Substitutions in a minibinder against a Bacteroidota dTTP/UTP pyrophosphatase

Our target was a dTTP/UTP pyrophosphatase from Bacteroidota, possibly a single domain of it.

Target sequence: MYLKNLEKYNIILASKSPRRQQLLKGLDIPFSVQVTEADESYPENLLPEEIPVFLAQQKAKELKKNIKPKDLIITADTIVWLHKEVLGKPVDHDDAFRILTKLSGNKHEVITGVCITTKQTQISFFAKTDVYFKTLDDFEINYYIEKYKPYDKAGAYGVQEWIGYIGVERVDGSFYNVMGLPIMRLYEHLKEF

Starting binder: MTSKEVIEIARKIAKERDEQLDIIRNEDAGSLVLSIGDKGILVVKNDEPTFVRPKDGRLFPRR

Predicted starting complex, target first:
């Protein structure tokens, strides 16, 4: 393991997201997965970059109740922000179609908040990435929804999937942040523990 | 005083009080917010610390 400073910790990723698990595994660090239920509500007056940080902190707060001296807990939350609106996880096909239609032909922001928590210290940060979609036709949108069923994804899409191949014209920022974890910035913060 | 120096002092204070140090970074703005326990917020921007938590519930200092 390259990050020798982390050998003293039991690293815990508090996320069900297969994408976040894959990205963290790519840092060549051992970790366990521990899931938590957290309130997904947030104060109405938060800036878009504050929302995912707040939600990542809420997840950490639940796990901190039983935190052990060697635990290092990583929580994260990702939002898709377009025209002053958070585009969440679609509830059904029609909602996914509505969301993707809004994203079509537009620039949106993907903002991930990350929280690293030990018994003594919590460090929180965010990463913002601009994503540019081409204009998608209705057949492309329906094909994607029916085949990939993006109901577990903010903004109704995964950039690493077919829709990213055919529909994303430009990414300004980290591609991995769009997948759900700003892994380079996370790595830089982990070096300081 | 630099951000690193402020963080190190805050770590010592948090350890002495047996309280958690919370750090929120806005790397785009070059700022951070520190809290020890639930008492007081220190905002550091451009190595100039200012003491106060925003009453409107914001997590980051205004630019």
């Amino acid at each position: 393991m390259y990050l020798k400073n982390l050998e003293k910790y039991n690293i815990i990723l508090a996320s069900k997201s297969p994408r976040r698990q894959q990205l963290l595994k790519g840092l060549d660090i051992p970790f366990s997965v521990q899931v938590t239920e957290a309130d997904e509500s947030y104060p109405e007056n938060l800036l878009p970059e504050e929302i995912p940080v707040f939600l990542a902190q809420q997840k950490a707060k639940e796990l901190k109740k039983n935190i052990k001296p060697k635990d290092l807990i990583i929580t994260a939350d990702t939002i898709v922000w377009l025209h002053k609106e958070v585009l969440g996880k679609p509830v059904d096909h029609d909602d996914a179609f509505r969301i993707l239609t809004k994203l079509s032909g537009n620039k949106h922001e993907v903002i991930t908040g990350v929280c690293i928590t030990t018994k003594q210290t919590q460090i929180s940060f965010f990463a913002k990435t601009d994503v540019y979609f081409k204009t998608l036709d209705d057949f492309e949108i329906n094909y994607y929804i029916e085949k990939y069923k993006p109901y577990d994804k903010a903004g109704a899409y995964g950039v690493q999937e077919w829709i990213g191949y055919i529909g994303v014209e430009r990414v300004d920022g980290s591609f991995y942040n769009v997948m759900g974890l700003p892994i380079m910035r996370l790595y830089e913060h982990l070096k300081e523990f | 005083m630099t951000s690193k120096e402020v963080i190190e002092i805050a770590r010592k204070i948090a350890k002495e009080r047996d309280e958690q140090l919370d750090i929120i970074r806005n790397e785009d703005a070059g700022s951070l917010v520190l809290s020890i326990g639930d008492k007081g917020i220190l905002v550091v921007k451009n190595d100039e610390p200012t003491f106060v938590r925003p009453k409107d519930g914001r997590l980051f200092p205004r630019r």

Every structure and outcome here came from computation, and none was measured at the bench.

Round 1. Following Q20E and N26Q, the complex showed impaired predicted binding. In the parent, our starting binder, the loop residue Q20 hydrogen-bonded to the target's K64 and lay against its Q120 and T121, while N26, on the first strand, rested on the target's F126. The variant could not be placed reliably, so we had no new contacts to inspect. Both substitutions were dropped.

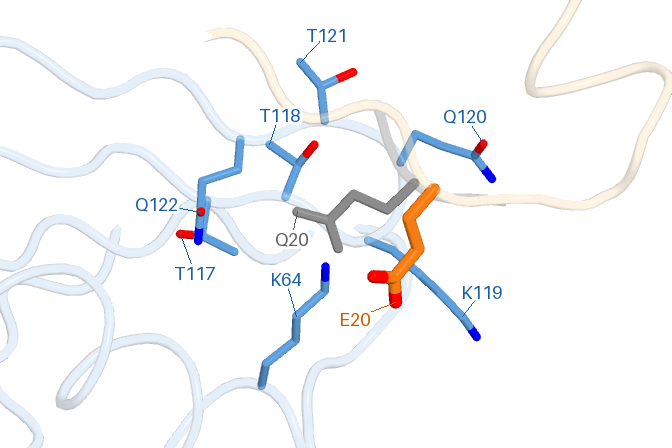
Q20E near target K64 and T117 to Q122, with the old side chain gray, the new one orange and the target's residues blue. Here and below, any dashes link polar atoms that lie close in one sampled model; the text follows the consensus of the predictions, so the two can differ.

Round 2. In the R58K variant, predicted recognition of the target was intact. This loop arginine had only grazed the target's L47 and E50, and lysine likewise skimmed N45, L46 and E50. The binder's R62 picked up L47 and a salt bridge to E50, without a net benefit. The parent stayed.

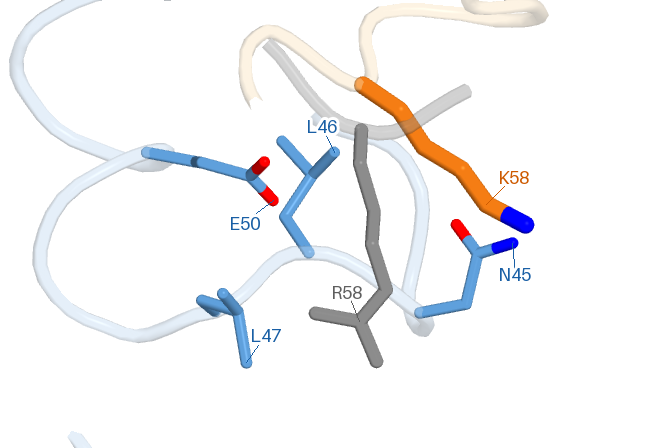
R58K beside target N45, L46, L47 and E50.

Round 3. R25Y: a far better binder, by prediction. On the binder's first strand, R25 had paired its backbone with the target's S124 and leaned on H189. Tyrosine kept both contacts and added packing against the target's I123. Its ring probably covered this partly hydrophobic patch better than a flexible, charged arginine could. This became the parent.

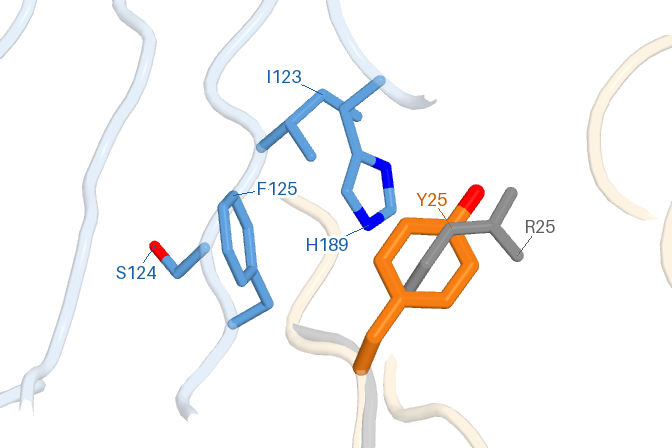
R25Y with target I123, S124, F125 and H189.

Round 4. Per the model, D22N probably boosted affinity for the target. Aspartate and asparagine alike, on that same strand, only brushed the target's Q122, so their own contacts did not explain the gain. Nearby, the binder's Q20 acquired a hydrogen bond to the backbone of target T118, which suggested an indirect effect of removing the charge. D22N was carried forward.

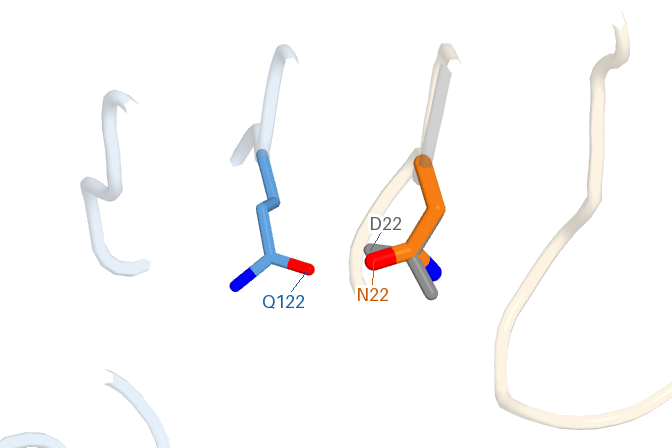
D22N next to target Q122.

Round 5. When introduced together, Q20F and R58G had essentially no effect on predicted binding. Phenylalanine gave up glutamine's hydrogen bonds to the target's K64 and T118, but spread across K64 and K119 through Q122. Glycine surrendered the packing against target N45 to L47 and the E50 salt bridge that R58 made in this parent. Elsewhere, binder L21 met target T121, and binder R62 took up L47 and E50. Gains and losses may have cancelled, and we kept the parent.

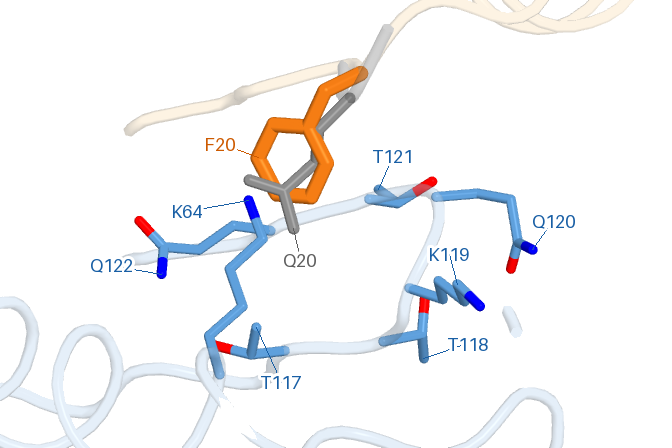
Q20F with target K64 and T117 to Q122.

Round 6. The predicted binding verdict for Q20S with I23K: worsened. Serine, shorter than glutamine, lost the hydrogen bonds to target K64 and T118 and hardly reached the surface. On the first strand, K23 kept isoleucine's backbone pairing with target Q122 and S124 and its contact with I123, and even added a salt bridge to E192. That was evidently not enough, and neither substitution was kept.

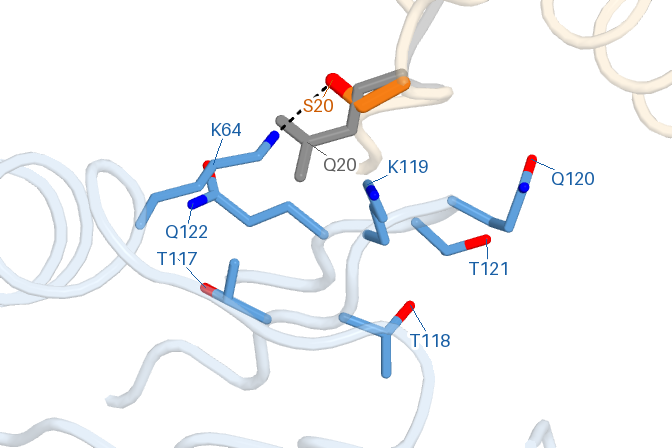
Q20S facing target K64 and T117 to Q122.

Round 7. Following Q20E and I23Q, the modelled complex showed impaired binding. E20 formed a salt bridge with target K64 and still touched Q120, but lost the T118 hydrogen bond and the T121 packing. Q23 preserved the strand pairing and the contact with target I123, though a polar amide may suit that hydrophobic neighbor less well. Binder L21 gained a backbone hydrogen bond to target T121, while binder R58 stopped packing against target N45, L46 and E50. The parent stood.

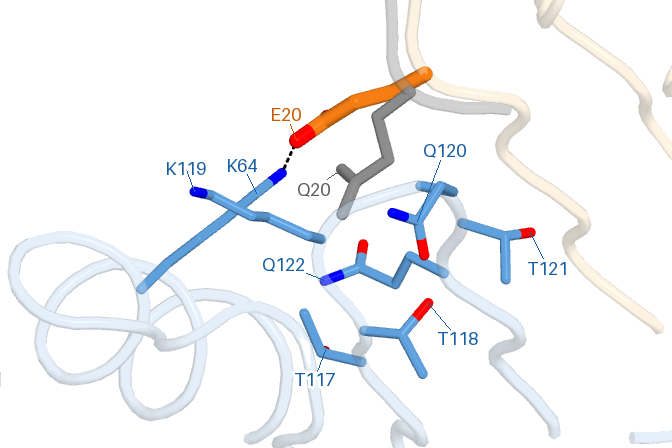
Q20E alongside target K64 and T117 to Q122.

Round 8. In the I23Q and D28Y variant, predicted recognition was far poorer, and no trustworthy arrangement of the complex emerged. In the parent, I23 sat against target I123, and the loop residue D28 lay at the fringe of target F126, K128 and R185. Tyrosine may have been too bulky there, or the acid may have been missed near those positive charges, but I23Q could equally have contributed. Both were discarded.

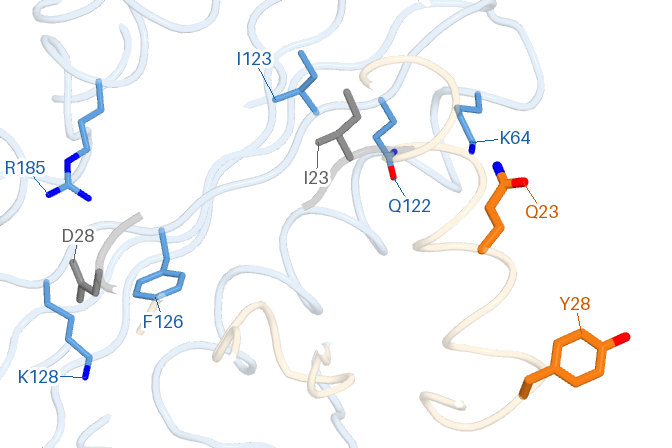
I23Q and D28Y overlaid on the parent's pose, with target K64, Q122, I123, F126, K128 and R185.

Round 9. Q20F with V43Y: a better binder in the model. As in round 5, F20 traded hydrogen bonds for broad contact with target K64 and K119 through Q122, and binder L21 settled against target T121. Binder L59 lost touch with target F54. Position 43, on the third strand, had no lasting contact with the target as either valine or tyrosine. The ring at 20 offered the visible explanation, but it was never tested alone, so the credit went to the pair, which entered the parent.

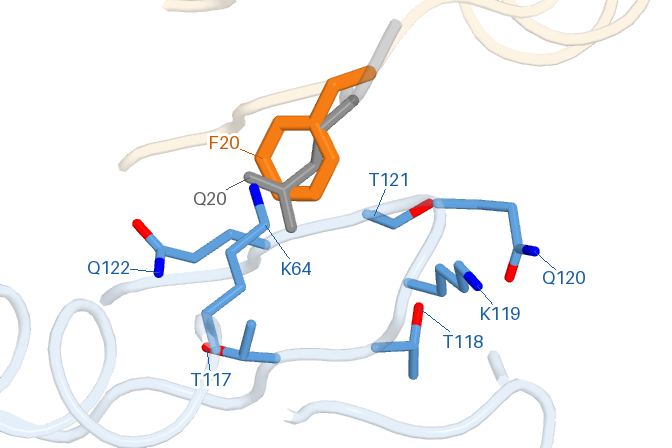
Q20F amid target K64 and T117 to Q122.

Round 10. Per the model, D28E probably did not alter affinity. In this parent, D28 formed a salt bridge with target R185. The longer glutamate bridged to K128 instead and lay against F126, while the binder's F60 lost its own contact with that ring. It looked like an even exchange of positive partners, and D28 stayed.

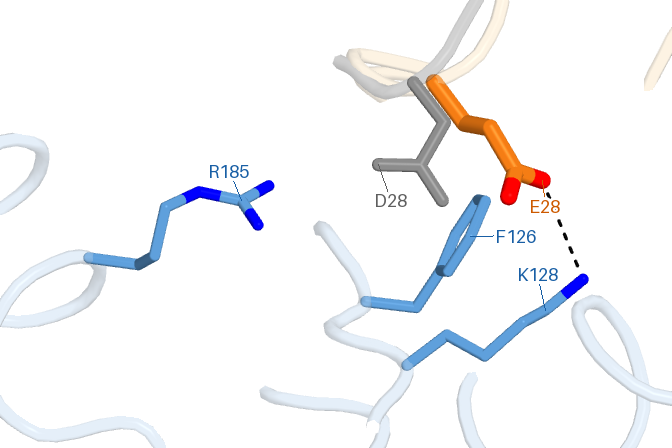
D28E among target F126, K128 and R185.

Round 11. When introduced into this binder, S3I and K15E left predicted binding about where it was. Both positions were on the binder's helix and did not consistently meet the target, before or after. Binder E27 lost some packing against target R185, at no apparent cost. Neither substitution was adopted.

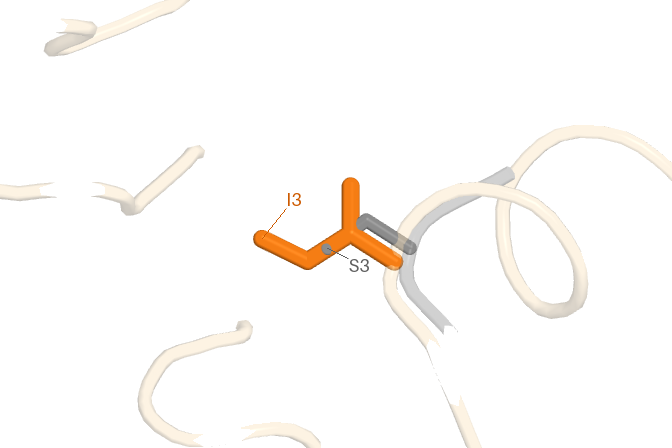
S3I, with no target residue near enough to show.

Round 12. The computed binding verdict for D28E with K55E: steady. Again, E28 exchanged target R185 for a salt bridge to K128 and contact with F126. The loop residue K55 had been clear of the target, and glutamate only just reached its N45, so reversing that charge seemed to matter little. The parent was retained.

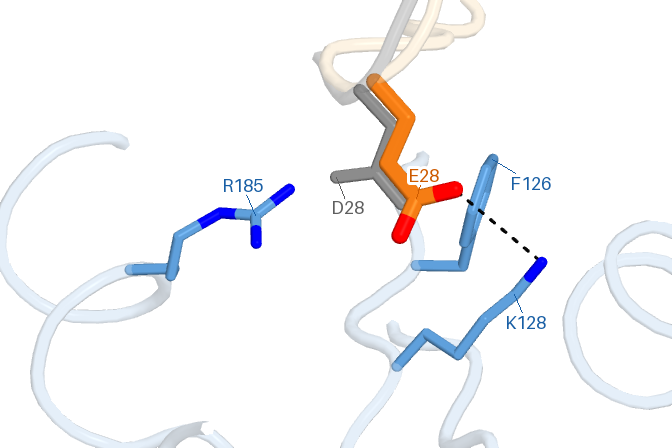
D28E near target F126, K128 and R185.

Round 13. Following I24P and F60Y, predicted binding was severely impaired, and the binder found no dependable position. I24 had rested on target S124, in the middle of the paired strand. F60, in a loop, had lain against target E50 and F126, with a backbone hydrogen bond to E50. Proline lacks a backbone NH and tends to distort strands, making it a plausible culprit, though tyrosine's added hydroxyl could not be cleared. We dropped both.

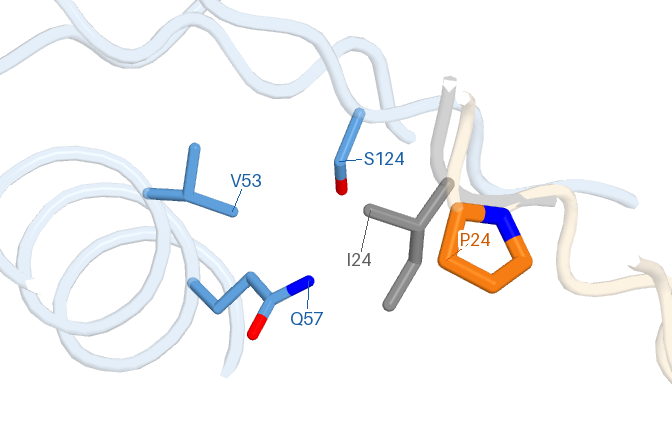
I24P with target V53, Q57 and S124.

Round 14. In the I7V variant, modelled recognition was intact. Neither residue at this helix position engaged the target, and the binder apparently tolerated losing a methyl group there. The parent remained.

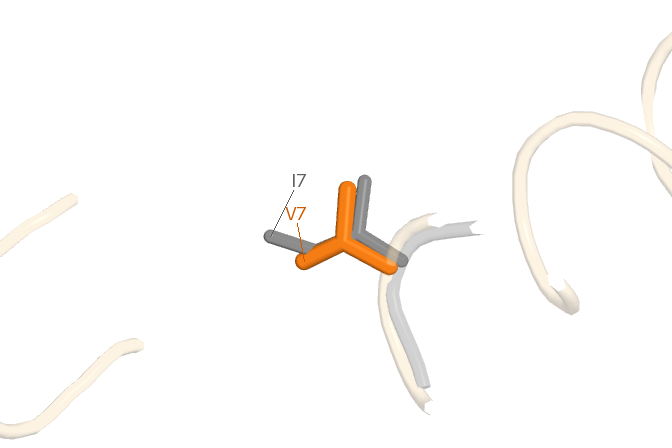
I7V, with no target residue within drawing range.

Round 15. L32V with R58E: a predicted better binder. Position 32, on the second strand, stayed off the target throughout. E58 abandoned arginine's packing against target N45 to L47 and its E50 salt bridge, making a hydrogen bond to N45 instead. Further away, target E192 gained a salt bridge from binder R11, plus a hydrogen bond and packing from binder Y25. A small shift of the whole binder may have been responsible, though we could not assign it to either substitution. Both were carried forward.

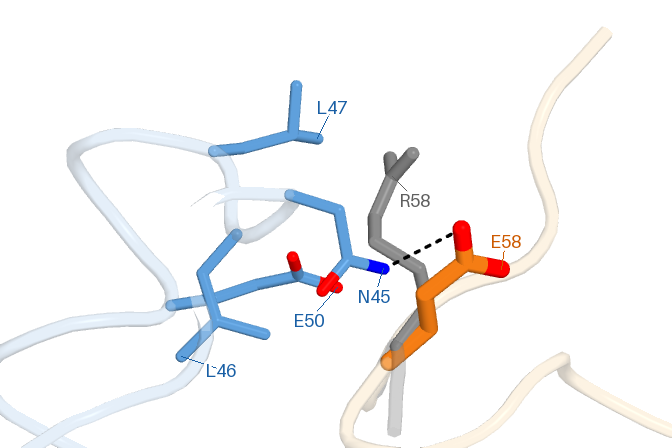
R58E beside target N45, L46, L47 and E50.

Round 16. Per the model, I24F probably lowered affinity sharply. Isoleucine had rested only on target S124, whereas phenylalanine also reached V53, F125 and F126, and binder L59 regained target F54. But binder D28 lost its salt bridge to target R185, E58 its hydrogen bond to N45, and F60 its packing against F126. The larger ring seemed to wedge in at its neighbors' expense, and I24 stayed.

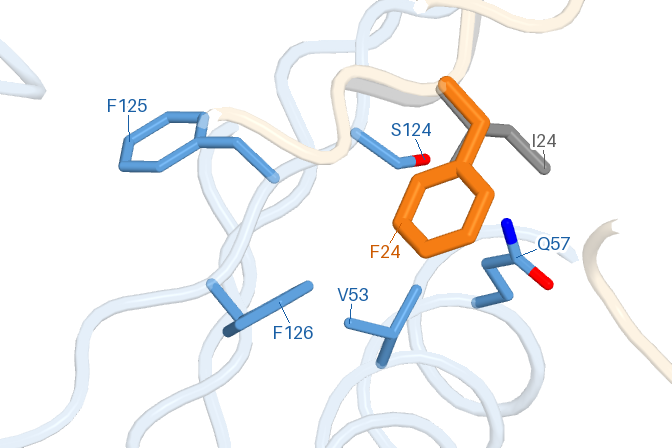
I24F with target V53, Q57, S124, F125 and F126.

The best design was therefore the one from round 15, carrying Q20F, D22N, R25Y, L32V, V43Y and R58E. It had a confidently modelled interface and was predicted to bind far better than the starting binder.

Final binder: MTSKEVIEIARKIAKERDEFLNIIYNEDAGSVVLSIGDKGILYVKNDEPTFVRPKDGELFPRR

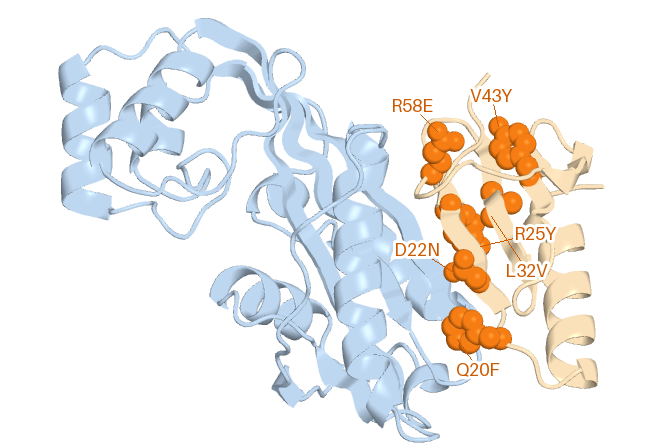
The whole final complex, with the target pale blue, the binder pale orange and the side chains changed from the start as orange spheres.

So what did this target want? The predictions favored a binder strand that paired, through the backbones of L21, I23 and Y25, with the target's Q120, Q122 and S124. Along it, they favored tyrosine at 25, against target I123, H189 and E192, and neutral asparagine over aspartate at 22. Isoleucine remained the choice at 23 and 24. Phenylalanine at 20, covering target K64 and K119 to Q122, was favored in combination with V43Y.

Around that strand, the favored design matched the target's charges: binder E27 and D28 met R185, R11 met E192, and R62 met E50. Either acid served at 28. The hydrophobic L59 and F60 lay against target E50, V53 and F126, while position 58 did not need a positive charge.

The clearest thing to avoid was phenylalanine at 24. The predictions also disfavored glutamate or serine at 20, lysine or glutamine at 23, proline at 24, glutamine at 26, and tyrosine at 28 or 60, though each appeared only in a pair. An added contact looked useful only if the rest of the interface could hold around it.